Researcher: Let's start with the sequences. The target is a DUF4143 domain-containing protein from bacteria, possibly one domain of it: MGHILENVVYLELLRRGYDVFVGKVDELEVDFVAMEPKKTIYYQVAASVRDETTLKRELTPLQKITDHYPKIILTLDEDPEADYEGIRRINVLDWLIGTIE
The starting binder is a nanobody: QVQLQESGGGLVQPGGSLRLSCIASGRTSSILAMGWFRQVPGKERTFVSGIVWKYGRTYYVNSVKGRFTISRDRAKNTVYLQMNSLKPEDTAVYYCAAMGSSSPKDYWGQGTQVTVSS

A model of the two together, with the target as the first chain:
């Protein structure tokens, strides 16, 4: 069963010109890996990560990735942009507008 | 706290057109996006098209691009799906869905049958 949020993010990444894949790190999934020549970005998508358990679940797959490509969590949370040791949490509606990369 | 009611489905010949409507009621001020999914018996529900409520940006899966148009009437809390150049493979139950600001899951309508048959 699909969700509107994940489908909209997927199609927006395609609209921006990326190839998009589901990532795997050990047994964990990364929702979207956006790729184009010489550029890779990892995305997790959630309605909210204000709950600590949910935040941990979204961060863990990204933290296990050993490369230095950008890692982003997209959420509906309206809190200011957050940074977890290089992993950015960004409001997905602001991201969809295209004012935040 | 959002209720969705679809209408506009039916039987149509290949090449024909239908317009689906979905009226939202309840706490509609929390709606951030609306869209359409479809389901063929024995298969999972799949995304068709969506619209970001505030900005009106639209999204389509490739199989319907150029044939289907999603639109909204904010005053009526209604989303539409104009389906042109219908093909037999478009036959499915079409579900309206809404994404709210406070819920991790989407709200769903009951579905409306679209049948494209010669």
């Amino acid at each position: 069963m699909g969700h509107i949020l994940e489908n909209v993010v997927y199609l927006e990444l395609l609209r921006r010109g990326y190839d998009v894949f589901v990532g795997k790190v050990d047994e964990l999934e990364v929702d979207f890996v956006a790729m184009e020549p010489k550029k890779t970005i990892y995305y997790q998508v959630a309605a909210s990560v204000r709950d600590e358990t949910t935040l941990k679940r979204e961060l863990t797959p990204l933290q296990k990735i050993t490369d230095h490509y950008p890692k982003i969590i997209l959420t509906l949370d309206e809190d200011p942009e957050a940074d977890y040791e290089g992993i950015r949490r960004i409001n997905v509606l602001d991201w969809l507008i295209g004012t935040i990369e | 706290q959002v209720q969705l009611q679809e209408s506009g489905g039916g039987l149509v010949q290949p090449g024909g057109s239908l317009r689906l409507s979905c009226i939202a009621s309840g706490r509609t001020s929390s709606i951030l996006a609306m869209g359409w999914f479809r389901q063929v018996p024995g298969k999972e529900r799949t995304f068709v098209s969506g619209i970001v409520w505030k900005y009106g940006r639209t999204y389509y899966v490739n199989s319907v691009k150029g044939r289907f148009t999603i639109s909204r009437d904010r005053a009526k809390n209604t989303v539409y799906l104009q389906m042109n150049s219908l093909k037999p493979e478009d036959t499915a139950v079409y579900y309206c869905a809404a994404m709210g600001s406070s819920s991790p899951k989407d709200y769903w309508g009951q579905g409306t049958q679209v049948t494209v048959s010669s």
Residues are numbered sequentially along each chain, not by an antibody scheme. Which part of the target does the binder face?

Modeller: Mostly a greasy surface on two helical stretches. One carries target residues I4, L5, V8 and L11, with the charged pair E12 and R15 at its far end. The other carries L93, L96 and I97. Loops border them: M1 to H3, A47 to R50, and L76 to E78. All the structures here are modelled, and wherever we speak of binding, we mean a computed prediction, not a measurement.

Researcher: How does the starting binder sit there?

Modeller: Binder F37, F47, A97 and M99 pack around the first helix, with M99 also reaching target L76. L32 packs on L76 and L93, and Y55 on I97. R57 forms a salt bridge with E12, Y59 lies over V8 and L11 while hydrogen-bonding E12, and D106 hydrogen-bonds the backbone of I4. This is the current lead until something is predicted to beat it.

Researcher: The first design is Y59I+K105R. Do these mutations favour or disfavour predicted binding to the target?

Modeller: They strongly disfavour it, so the starting binder stays the lead. Y59 packs on target V8, L11 and E12 and hydrogen-bonds E12; K105 has no steady target contact. The model gives no reliable placement for the variant, so its contacts can't explain the drop. Isoleucine certainly lacks tyrosine's ring and hydroxyl, which may matter, but the two mutations aren't separated.

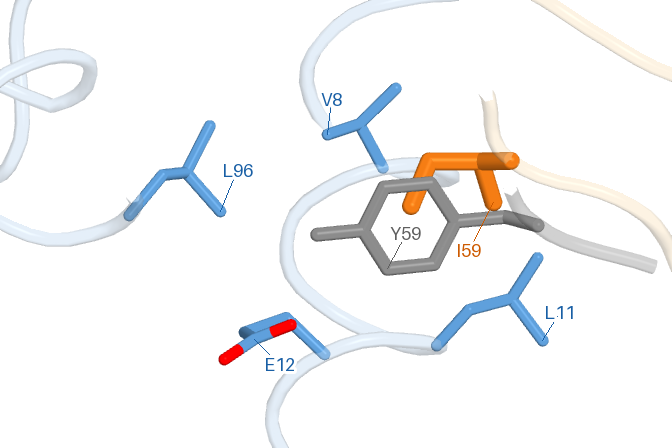
Close-up of Y59I, with the old side chain in gray, the new one in orange and target residues V8, L11, E12 and L96 in blue. The close-ups each come from a single predicted structure, whose polar contacts are dashed; a bond that most other predictions lack is treated as absent in the text.

Researcher: Is predicted binding to the target enhanced by M99E?

Modeller: No, it is diminished, and the lead is unchanged. M99, in CDR3, packs on target I4, L5 and L76, all hydrophobic. Glutamate brings a negative charge to that greasy spot, a likely reason for the loss. No dependable pose emerges, so what E99 would touch here stays open.

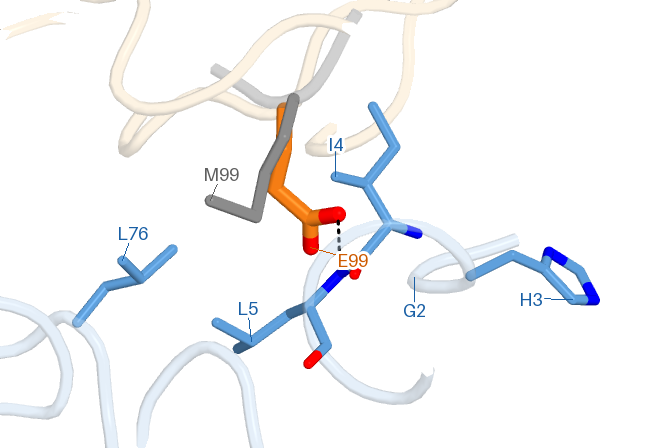
Close-up of M99E, with target residues G2, H3, I4, L5 and L76.

Researcher: Characterise the predicted effect of D106L on binding.

Modeller: Very unfavourable: predicted binding suffers badly, and the starting binder remains the lead. D106 packs on target H3 and I4, and its side chain hydrogen-bonds the backbone of I4. Leucine can't make that hydrogen bond, which plausibly accounts for much of the damage, though the variant's own pose is too uncertain to read.

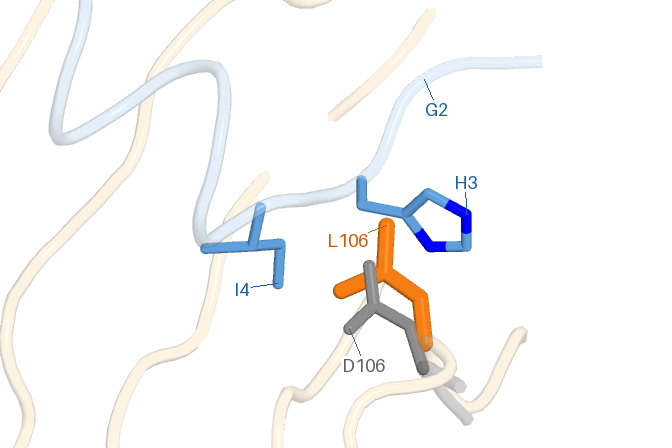
Close-up of D106L, laid onto the earlier design's pose, with target residues G2, H3 and I4.

Researcher: Does the Y55W variant still hold onto the target as well as before, by prediction?

Modeller: Yes, about as well, but with no gain to carry forward. Y55 packs on target I97 at the edge of the second helix, and W55 does the same. One large aromatic replaces another, so the similar result is unsurprising.

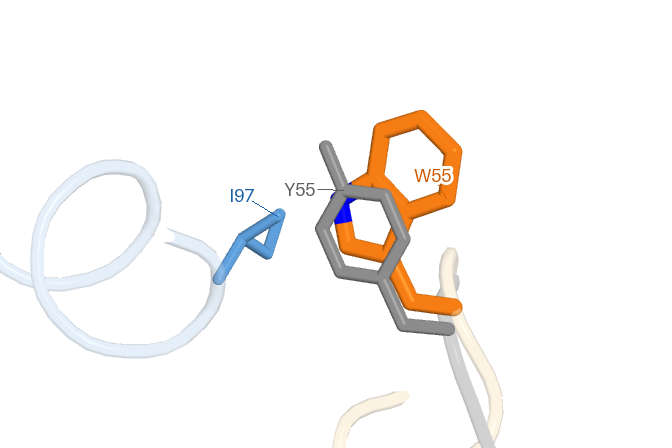
Close-up of Y55W, with target residue I97.

Researcher: Could Y55A+R57F cost the binder some of its predicted grip?

Modeller: No, the grip stays about as before, and so does the lead. A55 loses the packing on target I97, but F57 now packs there instead. In exchange, R57's salt bridge with E12 and its hydrogen bond to the backbone of L96 disappear, and D106 no longer packs on H3. Perhaps the new hydrophobic contact offsets the lost polar ones; the pair can't tell us what either mutation does alone.

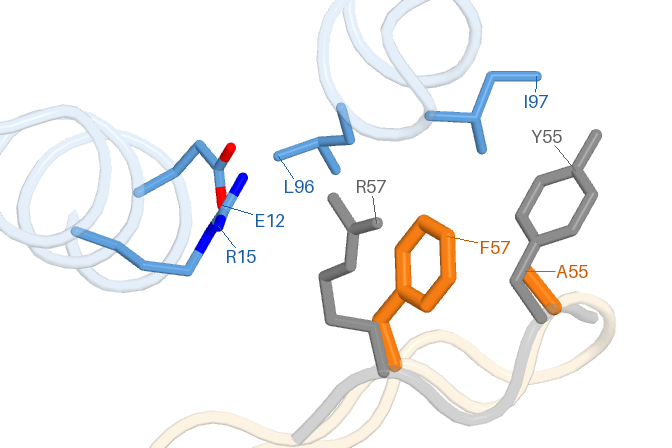
Close-up of R57F and Y55A, with target residues E12, R15, L96 and I97.

Researcher: Does V52I+Y59M bind the target more tightly than the current lead, by prediction?

Modeller: No, about equally tightly, so the starting binder is still the lead. V52 only grazes target V8, L93 and L96, whereas I52 packs on V8. M59 keeps Y59's packing on V8 but loses L11 and E12, including the hydrogen bond. Added hydrophobic contact at one position may balance what goes at the other.

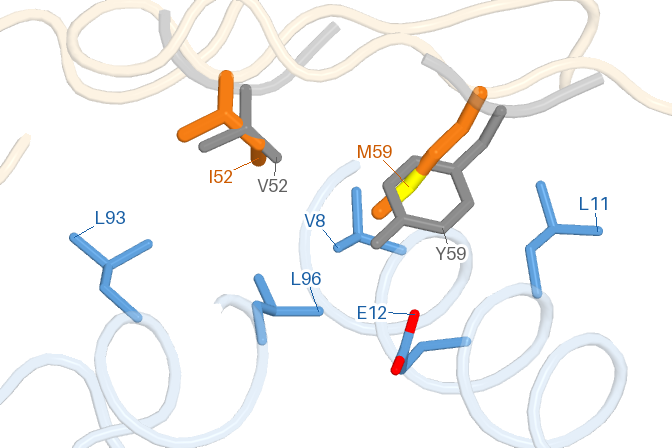
Close-up of Y59M and V52I, with target residues V8, L11, E12, L93 and L96.

Researcher: M99E returns, now paired as A33I+M99E. Does the pair favour or disfavour predicted binding?

Modeller: It favours binding, plainly, and becomes the current lead. A33 barely meets target I4; I33 packs on I4 and V8. E99 now has a clear pose: its side chain hydrogen-bonds the backbone of I4 and L5, while M99's contact with L76 is gone. D106 shifts from I4 to a hydrogen bond with H3. Since M99E alone is predicted to hurt, the pairing matters. The larger hydrophobic side chain at 33 may help make up for the lost methionine, though A33I isn't tested by itself.

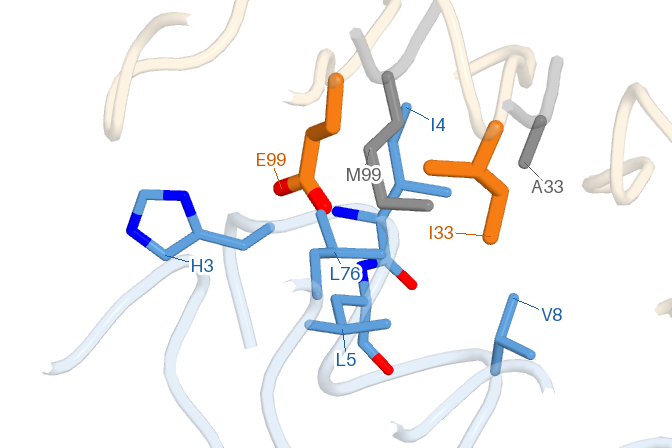
Close-up of M99E and A33I, with target residues H3, I4, L5, V8 and L76.

Researcher: On that lead, is predicted binding enhanced by S101R?

Modeller: No, it is essentially unaltered, and the A33I+M99E design stays the lead. S101 has no steady target contact, while R101 gains a salt bridge with target E78. The charges match well, but E99 loses its hydrogen bonds to the backbone of I4 and L5 and packs on L76 instead. That trade may be why the salt bridge brings no net benefit.

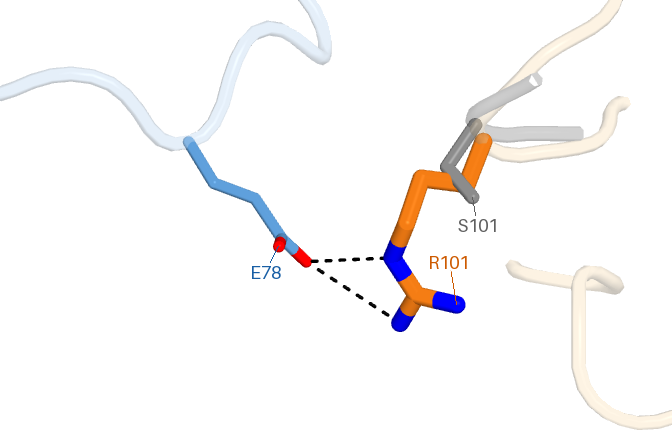
Close-up of S101R, with target residue E78.

Researcher: Characterise the predicted effect of V52L.

Modeller: Favourable: predicted binding improves, and V52L joins the current lead. V52 only brushes target L93 and L96; L52 packs on both. Leucine is larger than valine and just as greasy, so fuller hydrophobic contact with the second helix is the likely reason.

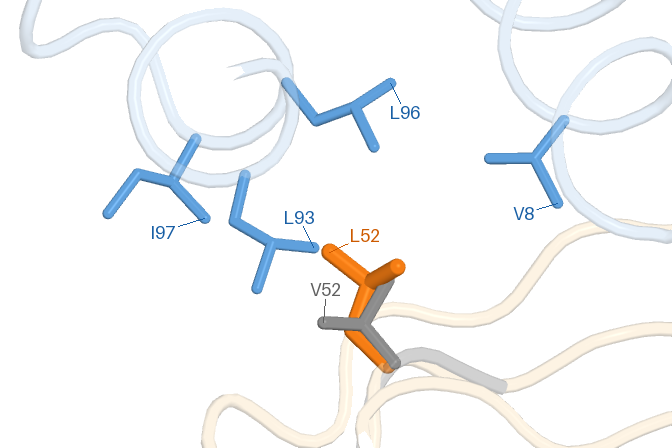
Close-up of V52L, with target residues V8, L93, L96 and I97.

Researcher: Does the I33V+Y59R variant still hold onto the target as well as before, by prediction?

Modeller: No, it holds on far less well, and the lead keeps I33 and Y59. V33 still packs on target I4. R59 forms a salt bridge with E12, but gives up packing on V8, sits near the like-charged R15, and R57 loses its own salt bridge with E12. A second arginine competing for the same acid is a plausible cause, though I33V could contribute too.

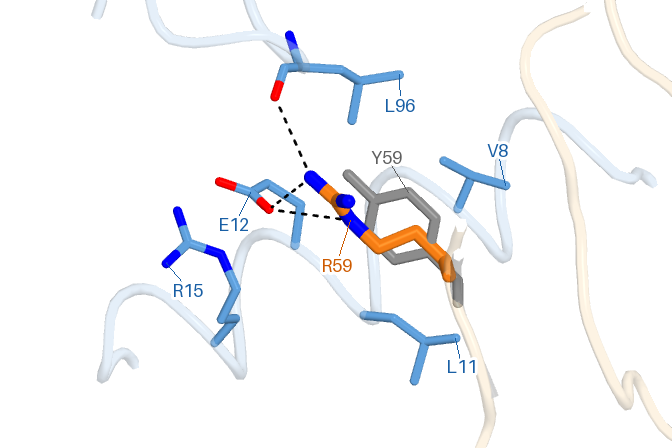
Close-up of Y59R, with target residues V8, L11, E12, R15 and L96.

Researcher: Could I33W+E99W cost the binder some of its predicted grip?

Modeller: Yes, the grip loosens greatly, and the lead stands. W33 packs on target I4 and V8, and W99 on I4, L5, L76 and L93, so both find hydrophobic partners. Yet E99's hydrogen bond to the backbone of L5 goes, L32 leaves L76, and F37 leaves G2 and H3. Two bulky rings probably disturb their neighbours more than their own packing repays.

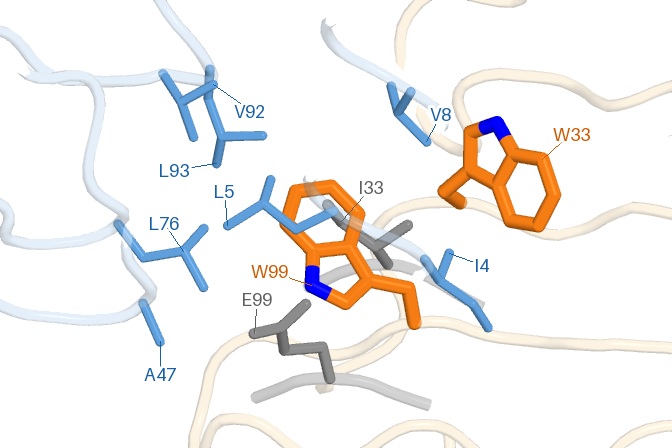
Close-up of E99W and I33W, with target residues I4, L5, V8, A47, L76, V92 and L93.

Researcher: Does L52I+Y55S bind more tightly than the current lead, by prediction?

Modeller: No, less tightly, so L52 and Y55 remain in the lead. I52 packs on target L93 and L96, just as L52 does. Y55 packs on I97, which S55 barely reaches. The small, polar serine offers less hydrophobic surface, a possible reason, but the mutations come together and neither can be blamed alone.

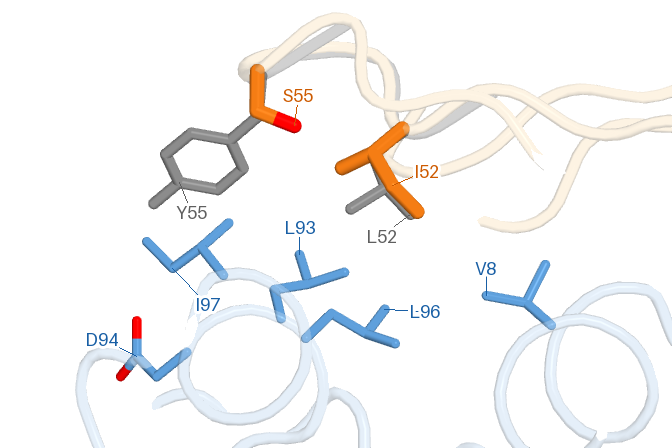
Close-up of L52I and Y55S, with target residues V8, L93, D94, L96 and I97.

Researcher: Does G35S+E99T favour or disfavour predicted binding?

Modeller: Neither, to any clear degree; the lead is unchanged. G35 barely meets target I4, while S35 packs on it. T99 gives up E99's hydrogen bond to the backbone of L5 and only skims I4, L5 and L76. F47 also gains packing on V8. The new packing may compensate for the lost hydrogen bond.

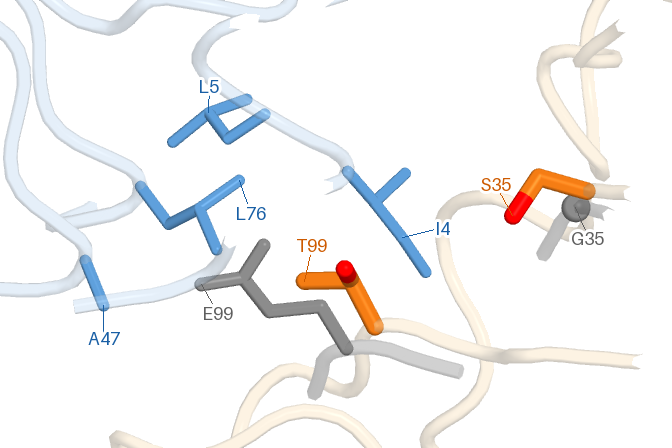
Close-up of E99T and G35S, with target residues I4, L5, A47 and L76.

Researcher: Is predicted binding enhanced by L32A+Y59F?

Modeller: Yes, enhanced, and both mutations enter the current lead. A32 still packs on target L76, as L32 does. F59 gives up Y59's hydrogen bond to E12 but keeps V8 and L11 and adds L96. A purely hydrophobic ring may suit these neighbours better than one with a hydroxyl, though the share due to L32A is unknown.

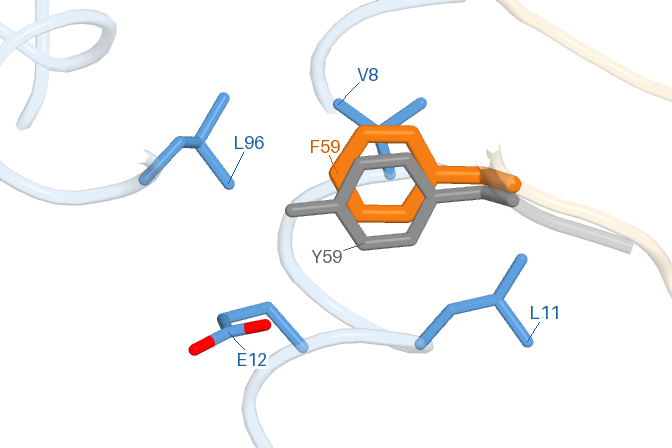
Close-up of Y59F, with target residues V8, L11, E12 and L96.

Researcher: Characterise the predicted effect of K54R+S102N.

Modeller: Neutral: predicted binding is about unaltered, and the lead stays put. Position 54 has no steady target contact with either side chain. S102 has none either, but N102 packs on target R50 and E78, hydrogen-bonds both, and hydrogen-bonds the backbone of E78. S101 also packs on E78. Why these additions bring no clear gain, the contacts don't say.

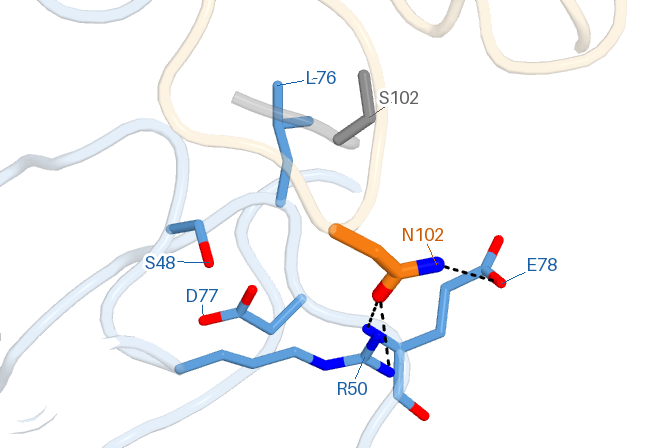
Close-up of S102N from the paired design, with target residues S48, R50, L76, D77 and E78.

Researcher: With K54 left alone, does the S102N variant still hold on as well as before, by prediction?

Modeller: Yes, about as well, but not clearly better, so S102 stays in the lead. N102 makes the same new contacts with target R50 and E78, and E99 gains packing on L5. Asparagine's polar side chain suits these charged neighbours, yet the extra hydrogen bonds may merely replace favourable contacts with water.

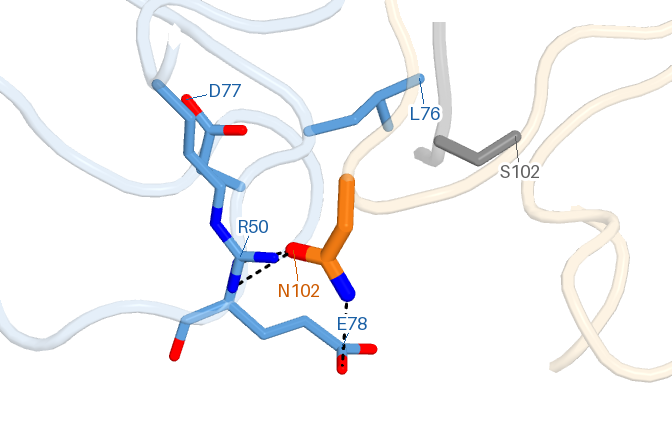
Close-up of S102N on its own, with target residues R50, L76, D77 and E78.

Researcher: Could G100L+S102N cost the binder some of its predicted grip?

Modeller: No, the grip tightens, and the pair enters the lead. G100 barely meets target A47 and L76, and L100 only brushes L76. N102 keeps its contacts with R50 and E78, and its backbone now hydrogen-bonds the backbone of L76. Since S102N alone is neutral, G100L appears to make the difference in this setting. Leucine is less flexible than glycine and may steady the loop, but its own contacts don't show why it helps.

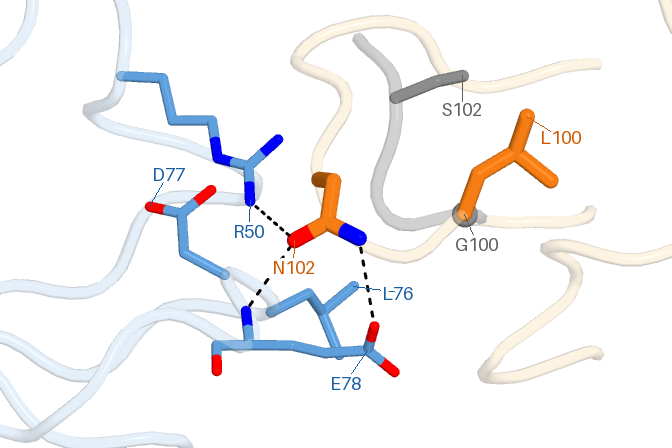
Close-up of S102N and G100L, with target residues R50, L76, D77 and E78.

Researcher: Which design is the overall best?

Modeller: This last one, predicted to bind far better than the starting binder. It carries L32A, A33I, V52L, Y59F, M99E, G100L and S102N: QVQLQESGGGLVQPGGSLRLSCIASGRTSSIAIMGWFRQVPGKERTFVSGILWKYGRTFYVNSVKGRFTISRDRAKNTVYLQMNSLKPEDTAVYYCAAELSNSPKDYWGQGTQVTVSS

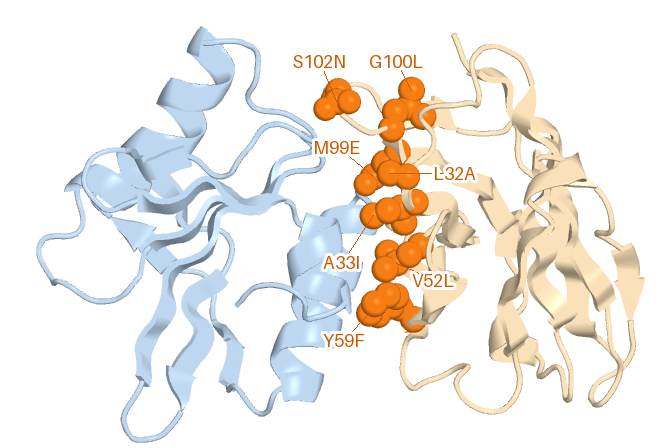
The whole final complex, target in pale blue and binder in pale orange, with the side chains that differ from the start as orange spheres.

Researcher: So what does this target want from a binder?

Modeller: The predictions favour a hydrophobic centre with selected polar contacts around it. Position 33 suits isoleucine, against target I4, L76 and L93. Position 52 suits leucine, against L96. Position 59 favours phenylalanine over V8 and L11; methionine is tolerated in one pairing, while the designs with isoleucine or arginine there fare badly. At 55, a large aromatic works against I97; losing it is tolerated only in the design where F57 covers that spot.

Researcher: And the polar positions?

Modeller: Keep D106: leucine there is strongly disfavoured, and in the final model the aspartate hydrogen-bonds H3. Glutamate at 99 can reach the backbone of I4 and L5, but is predicted to help only alongside I33. R57 pairs with E12, though one design manages without it. N102 suits R50 and E78, with its benefit appearing only beside L100.

Researcher: What should a designer avoid?

Modeller: Avoid putting a second arginine beside E12 and R15, or tryptophans at 33 and 99 together. And don't count a new salt bridge or hydrogen bond as a gain by itself: R101 and N102 each make such contacts without a clear predicted improvement on their own.